# Minibinder design review: a Thermoleophilia phosphoesterase

The target is a phosphoesterase from Thermoleophilia.

Target sequence: MRIAVISDTHMPKGDRVLPAECVERCSAADVILHGGDINDLATLDAIRALGPPVHAVWGNNCTDEVRAQIPKELVVELGGVQVGMIHIGGPAARRPERLEERFPGCGLVIFGHSHVPEHVITAAGTHVLNPGSPTERRRAPHCAMATVEISGGAVARVEIHPIV

Starting minibinder: MNKEEFKEFLLFFAGLLKEALKKKSESREAVRYFIKKKEKIPLVKEGKKKFDKMSDEEIEEAVEVVRKRQ

Co-folded model of the target and the binder:
Amino acid sequence: MRIAVISDTHMPKGDRVLPAECVERCSAADVILHGGDINDLATLDAIRALGPPVHAVWGNNCTDEVRAQIPKELVVELGGVQVGMIHIGGPAARRPERLEERFPGCGLVIFGHSHVPEHVITAAGTHVLNPGSPTERRRAPHCAMATVEISGGAVARVEIHPIV
Amino acid sequence: MNKEEFKEFLLFFAGLLKEALKKKSESREAVRYFIKKKEKIPLVKEGKKKFDKMSDEEIEEAVEVVRKRQ
């Protein structure tokens, strides 16, 4: 199972559009995860219309219409792995461990908000991932997205893809 | 899909359309090339339905919106 992971698209403000490689990875995936700050319903619906099923949480900048359709946080089973997702992961200190505790039984936890790509595996083996933003770099070295491969009921690969 | 929605559709795929514009000098051919490459995407199928009914002038107007976005 291949999962495309994006967050903090912040569309359509600033005339932001998904980069071509982001569209290609999302449309080719089995599932799309969006870690929040989408921001409007037209954007969410266009992502839904790429083909794969979409699981998304709202972020602090999402419109009221989007907040009405998707949850603040979620847990979903993908390929035999429980996946937790929340937009704001909290302070950086011990964040992987705190997110692991917040989402017990999850093998993968997705967060966003900082726009900074990050992948950490806890001592207990939980993957904690921020894909960055494909559209807004802020303080990150580059825009980014991620892909996750699930095989044999486990996270087999996590890859952060720079978008330059 | 109406004409304004078609412009938004092209803007959503602006990265792919700009690559097609490098390969095809005419706007209709560039949009056709992009649509063919991505024909299995549901949103692209909807865009194709509108595209097939548009005049060259309408297509050029829509592509120009994408060209003006940097």
């Amino acid at each position: 199972m291949r999962i495309a992971v994006i967050s903090d698209t912040h569309m359509p403000k600033g005339d932001r559009v998904l980069p071509a490689e982001c569209v290609e990875r999302c449309s080719a995936a089995d599932v799309i995860l969006h870690g929040g700050d989408i921001n409007d319903l037209a954007t969410l619906d266009a992502i839904r219309a790429l083909g794969p099923p979409v699981h998304a949480v709202w972020g602090n900048n999402c419109t009221d219409e989007v907040r009405a359709q998707i949850p603040k946080e979620l847990v979903v089973e993908l390929g035999g792995v429980q996946v937790g997702m929340i937009h704001i992961g909290g302070p950086a200190a011990r964040r992987p461990e705190r997110l692991e505790e917040r989402f017990p039984g999850c093998g993968l936890v997705i967060f966003g908000h900082s726009h900074v790509p990050e992948h950490v595996i806890t001592a207990a083996g939980t993957h904690v991932l921020n894909p960055g933003s494909p559209t807004e770099r802020r303080r990150a070295p580059h825009c980014a997205m991620a892909t996750v491969e699930i095989s044999g009921g486990a996270v087999a690969r996590v890859e952060i893809h720079p978008i330059v | 899909m109406n004409k304004e929605e078609f412009k938004e559709f092209l803007l959503f795929f602006a990265g792919l359309l700009k690559e097609a514009l490098k390969k095809k000098s005419e706007s209709r051919e560039a949009v056709r090339y992009f649509i063919k490459k991505k024909e299995k995407i549901p949103l692209v199928k909807e865009g194709k339905k509108k595209f097939d009914k548009m005049s060259d002038e309408e297509i050029e107007e829509a592509v120009e919106v994408v060209r003006k976005r940097q």

Every structure and outcome here is a computed prediction, with no measured affinity behind it.

## Round 1: L11T+P42I+L43A

L11T+P42I+L43A ranks far worse than the starting sequence, which remains the working design. In binder helix 3, P42 rests against target A49 and G51, while binder L43 covers target A46 and A49 and forms a backbone-to-backbone hydrogen bond with A49. Binder L11, in helix 1, only grazes target V17. The variant has no reliable bound pose. Replacing the rigid proline and shortening its neighbour may unsettle helix 3, though no mutation is isolated.

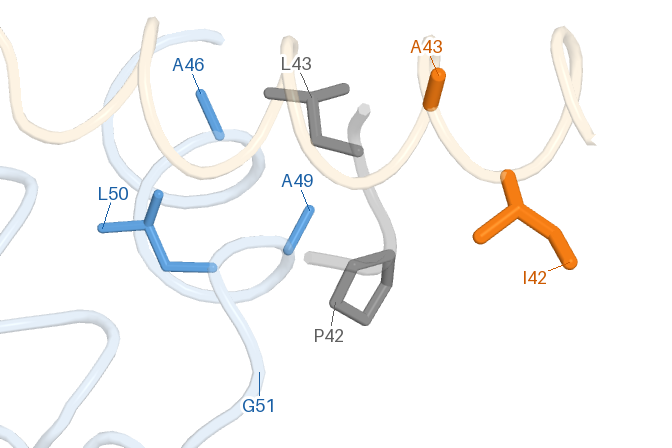
P42I+L43A overlaid on the earlier pose, with old side chains gray, new ones orange, and target A46, A49, L50 and G51 blue. In every panel, a dashed line is a polar contact in that particular model; the discussion ignores those that don't recur across predictions.

## Round 2: F12L+P42M+L43F

F12L+P42M+L43F also ranks far worse and is dropped. Binder F12 reaches from helix 1 into a hydrophobic patch formed by target M11, L18, A46, I47 and L50. All the replacements are nonpolar, yet the binder can no longer be placed with confidence, suggesting that shape matters as well as hydrophobicity.

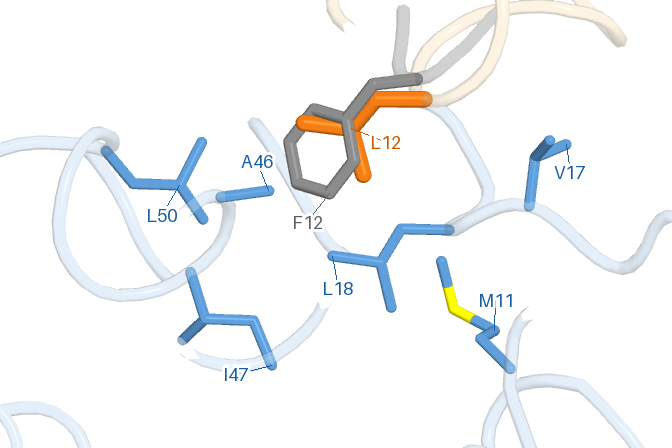
F12L among target M11, V17, L18, A46, I47 and L50.

## Round 3: L11A+G15Y+L16R

With L11A+G15Y+L16R, the binder ranks far worse, so the working design stands. Binder L16 lies against target A20, V23 and E24, and binder G15 just reaches A20. Tyrosine could crowd this face of helix 1, and arginine brings charge to a partly nonpolar surface, but there is no dependable pose to check either idea.

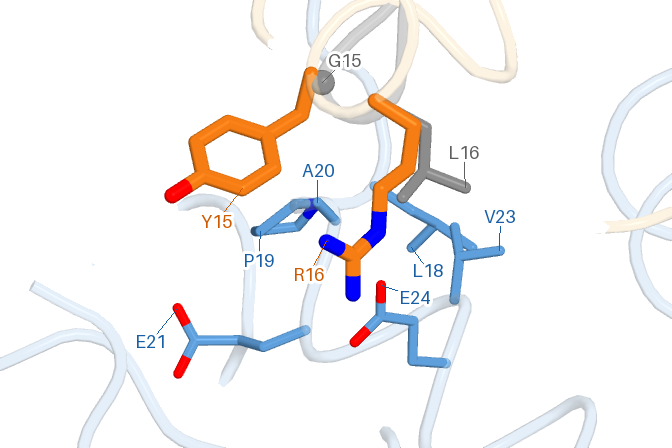
G15Y+L16R superimposed on the earlier pose near target A20, V23 and E24.

## Round 4: Q70K

Q70K ranks about the same as the working design and is not kept. Neither glutamine nor lysine at the binder's C-terminus makes lasting contact with the target, so the added charge apparently finds no partner.

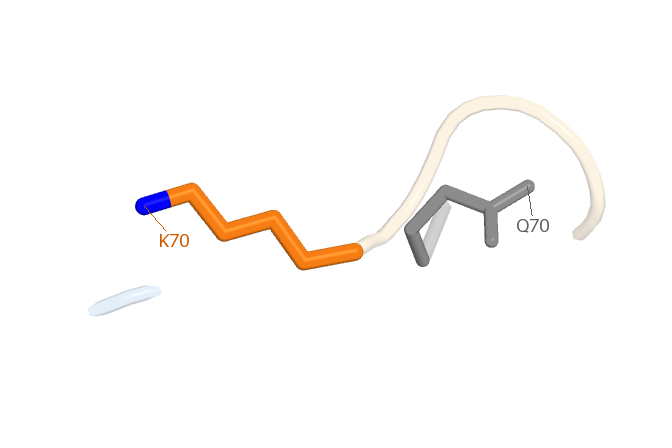
Q70K, with no target residue near enough to show.

## Round 5: L11M+L16D+I41V

L11M+L16D+I41V ranks far worse and is discarded. No convincing complex emerges. Aspartate at binder position 16 would put a negative charge beside target V23 and the acidic E24. Valine also shortens binder I41, a loop residue that leans on target S27 and L50. Either is a plausible cost, inseparable here from L11M.

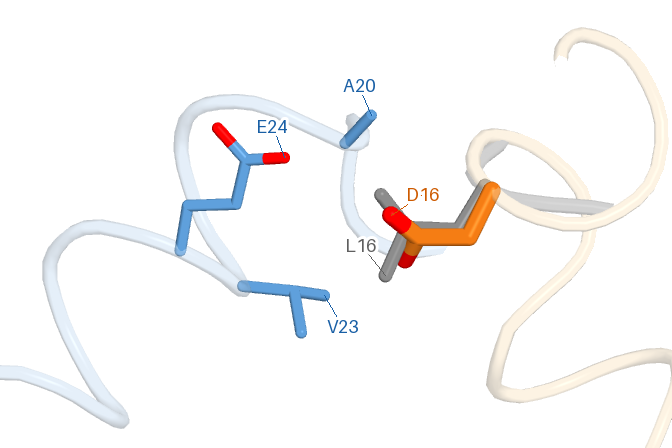
L16D laid over the earlier pose beside target A20, V23 and E24.

## Round 6: L16F

L16F ranks better and enters the working design. Phenylalanine meets the same target residues as leucine, A20, V23 and E24, and elsewhere binder P42 gains contact with target L50. The broader ring may cover this stretch of target helix more fully or subtly reseat the binder.

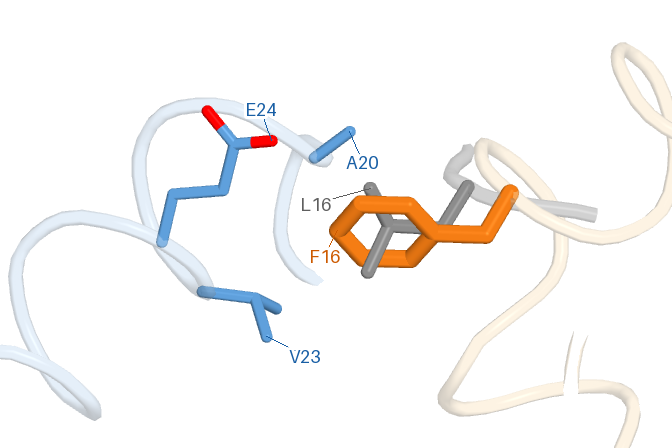
L16F against target A20, V23 and E24.

## Round 7: F12L

On its own, F12L ranks far worse, and F12 stays. In the working design, this binder ring contacts target M11, L18, A46 and L50; with leucine, the predicted pose becomes unreliable. The smaller, branched side chain probably cannot span the patch. This mutation could also account for round 2.

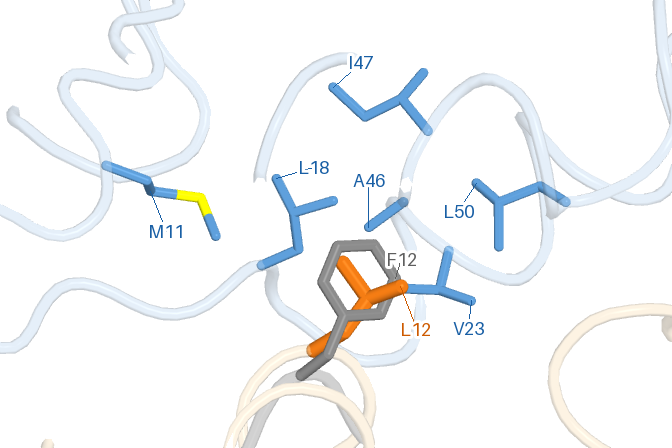
F12L facing target M11, L18, V23, A46, I47 and L50.

## Round 8: E26G+K38H+L43Y

E26G+K38H+L43Y ranks far better, and all three mutations are carried forward. Binder Y43 keeps leucine's packing against target A46 and A49 and the backbone hydrogen bond to A49. In binder helix 2, K38H gives up a salt bridge to target E24, while binder loop position 26 has no persistent target contact before or after.

These contacts do not explain the gain. Tyrosine may cover the small alanines better, or glycine may relax the loop, but no single mutation can take the credit.

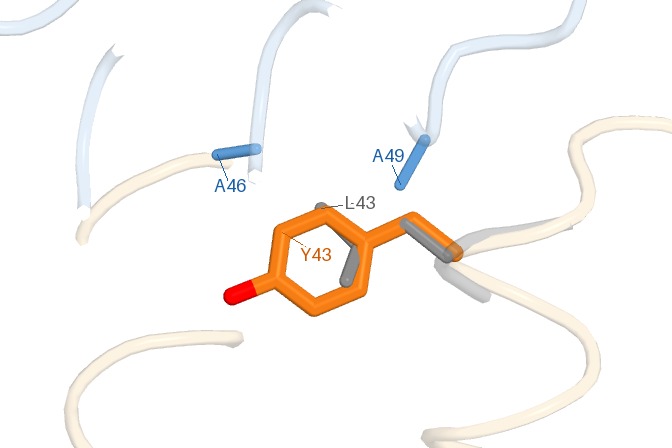
L43Y beside target A46 and A49.

## Round 9: A14Y

A14Y leaves the ranking essentially unchanged and is not adopted. Binder A14, in helix 1, only brushes target V17, whereas tyrosine settles against it. Binder R69 also gains a hydrogen bond to the backbone of target D15. Extra contact along this target loop does not necessarily improve predicted binding.

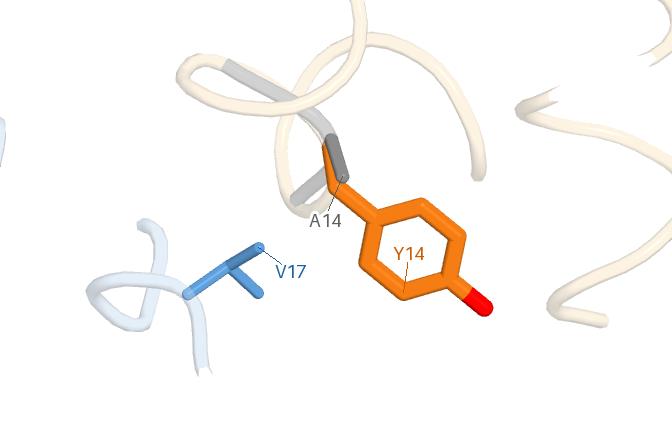
A14Y next to target V17.

## Round 10: F12S+F13T+Y43H

F12S+F13T+Y43H ranks far worse and is set aside. Binder F13 normally covers target V23 and L50, extending the nonpolar surface of binder F12. Small hydroxyl-bearing side chains would leave much of that target patch uncovered, a likely reason no trustworthy pose remains. Histidine's effect beside target A46 and A49 cannot be separated out.

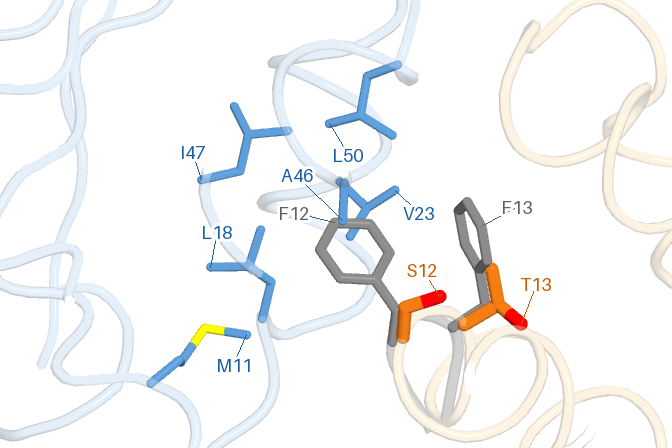
F12S+F13T mapped onto the earlier pose near target M11, L18, V23 and L50.

## Round 11: I41Y

The single mutation I41Y ranks far worse, so isoleucine is retained. Binder I41 fits against target S27 and L50, whereas the tyrosine variant has no well-defined placement. The long ring and its hydroxyl may not fit a space suited to a compact aliphatic group.

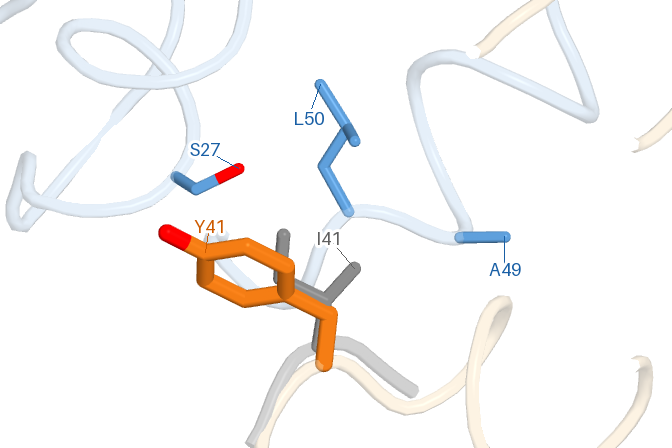
I41Y near target S27, A49 and L50.

## Round 12: F12W+F13H+R69L

F12W+F13H+R69L ranks far worse and goes no further. Its docking is uncertain, and each mutation could contribute. Tryptophan may overfill the site between target L18 and L50, histidine brings polarity to target V23, and leucine cannot form the salt bridge that binder R69, in the C-terminal tail, makes with target D15.

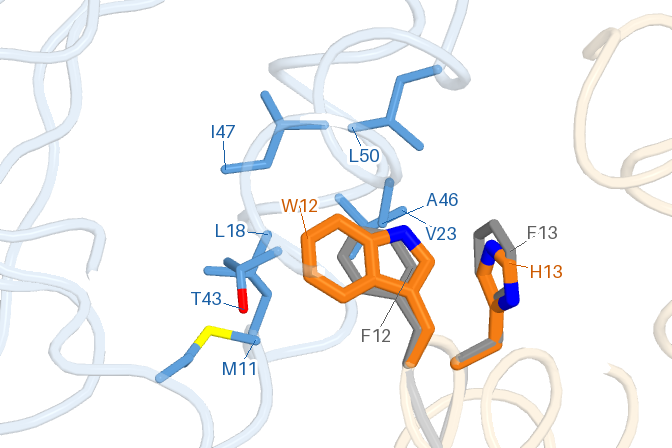
F12W+F13H on the earlier pose, with target M11, L18, V23, A46 and L50.

## Round 13: F12E+P42E+Y43W

The F12E+P42E+Y43W variant ranks far worse, leaving the working design as it is. No credible pose is predicted. Glutamate would face the target's hydrophobic patch at binder position 12, and target A49, L50 and G51 at binder position 42. Burying unpaired charges is probably costly; the effect of Y43W is unresolved.

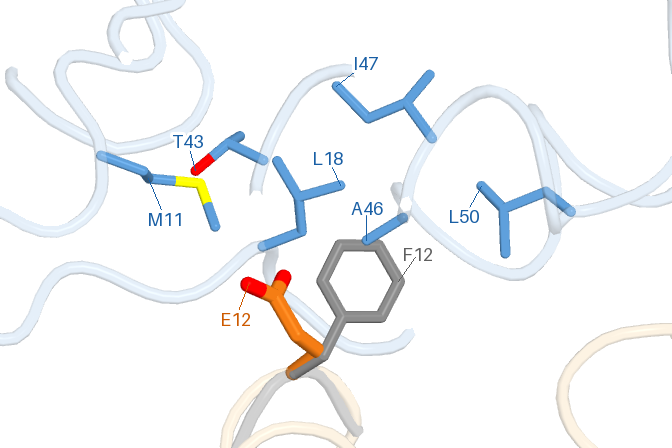
F12E overlaid on the earlier pose among target M11, L18, A46, I47 and L50.

## Round 14: L11D+I41Q+R69Y

L11D+I41Q+R69Y ranks far worse and is rejected. Tyrosine removes the binder charge that pairs with target D15, glutamine puts a polar amide by target L50, and aspartate sits near target V17. With the binder's position now uncertain, any of these mismatches could be responsible.

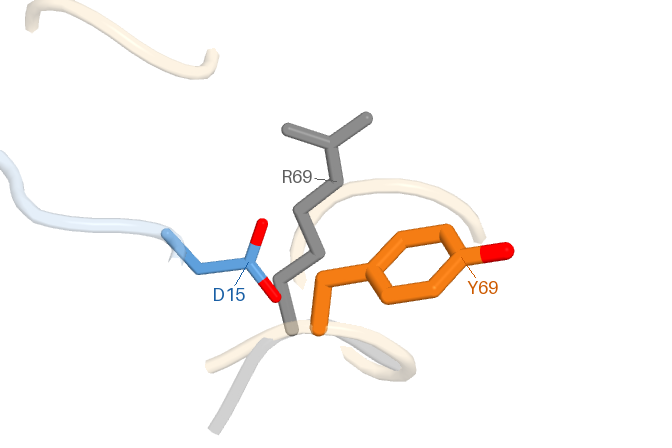
R69Y placed on the earlier pose beside target D15.

## Round 15: L11W+I41Y+P42I

Together, L11W+I41Y+P42I rank far worse, and none is kept. The variant lacks a reliable pose, as it did with I41Y alone. Disturbed packing at target S27 and L50 may therefore be explanation enough, and the other mutations do not rescue it.

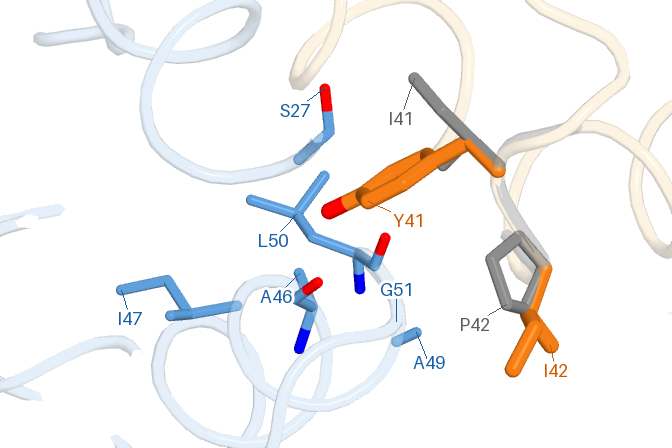
I41Y+P42I superimposed on the earlier pose near target S27, A49, L50 and G51.

## Round 16: L11V+F16L+E19Q

L11V+F16L+E19Q ranks better and becomes the working design. Binder V11 still only skims target V17, and the restored binder L16 meets target A20, V23 and E24 as phenylalanine did. In helix 1, binder Q19 lightly touches target A20, where E19 had no consistent contact. Binder R69 gains a hydrogen bond to the target D15 backbone.

Removing a negative charge near an acidic target helix may help, but that is an inference. The same hydrogen bond brings no gain in round 9, and this combination does not show that leucine itself beats phenylalanine.

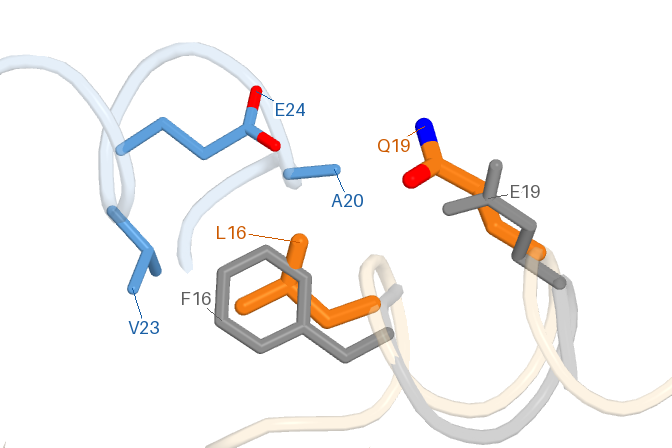
F16L+E19Q alongside target A20, V23 and E24.

## Round 17: H38N+Y43F+R69N

H38N+Y43F+R69N ranks far worse and is not carried forward. Binder F43 preserves the packing on target A46 and A49 and the backbone hydrogen bond, and H38N loses only a glancing contact with target E24. Binder N69, however, hardly reaches target D15, giving up arginine's salt bridge, hydrogen bond and packing. That loss is the likeliest cause, although the missing tyrosine hydroxyl or H38N may contribute.

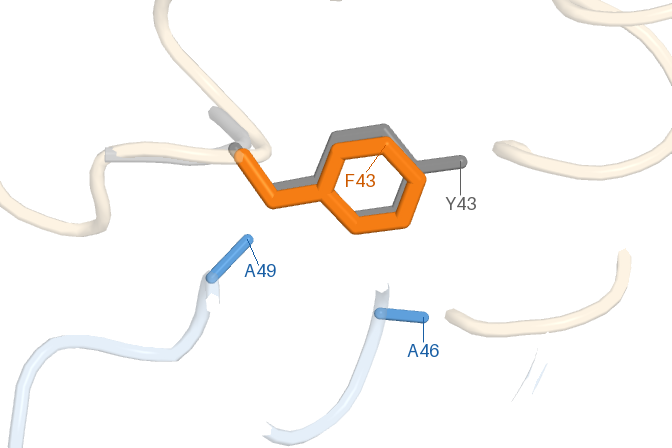
Y43F next to target A46 and A49.

## What the predictions favor

The best design comes from round 16. It carries L11V+E19Q+E26G+K38H+L43Y, ranks far better than the start and has a confidently predicted interface.

Final sequence: MNKEEFKEFLVFFAGLLKQALKKKSGSREAVRYFIKKHEKIPYVKEGKKKFDKMSDEEIEEAVEVVRKRQ

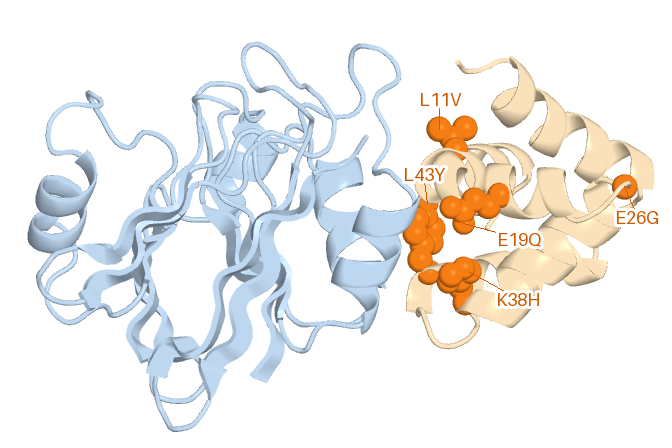
The final complex, with the target pale blue, the binder pale orange and side chains that differ from the start as orange spheres.

The predictions favor a closely fitted nonpolar surface over target M11, L18, V23, A46, I47 and L50. The firmest evidence is for phenylalanine at binder position 12 and isoleucine at 41, since F12L and I41Y each rank far worse alone. Binder F13 extends this surface, and position 16 accepts leucine or phenylalanine, with phenylalanine ahead in the only direct comparison.

Around that core, the favored binder has P42 and Y43 against target A49, with a backbone hydrogen bond from Y43, and R69 paired with target D15. These preferences, like that for F13, rest on combined mutations. A salt bridge to target E24 appears dispensable, and neither A14Y nor Q70K offers a predicted benefit.

The predictions argue against shrinking binder F12, putting a bulky ring at 41 and, less directly, removing the positive charge at 69 or placing polar or charged side chains at 12, 13, 16, 41 or 42.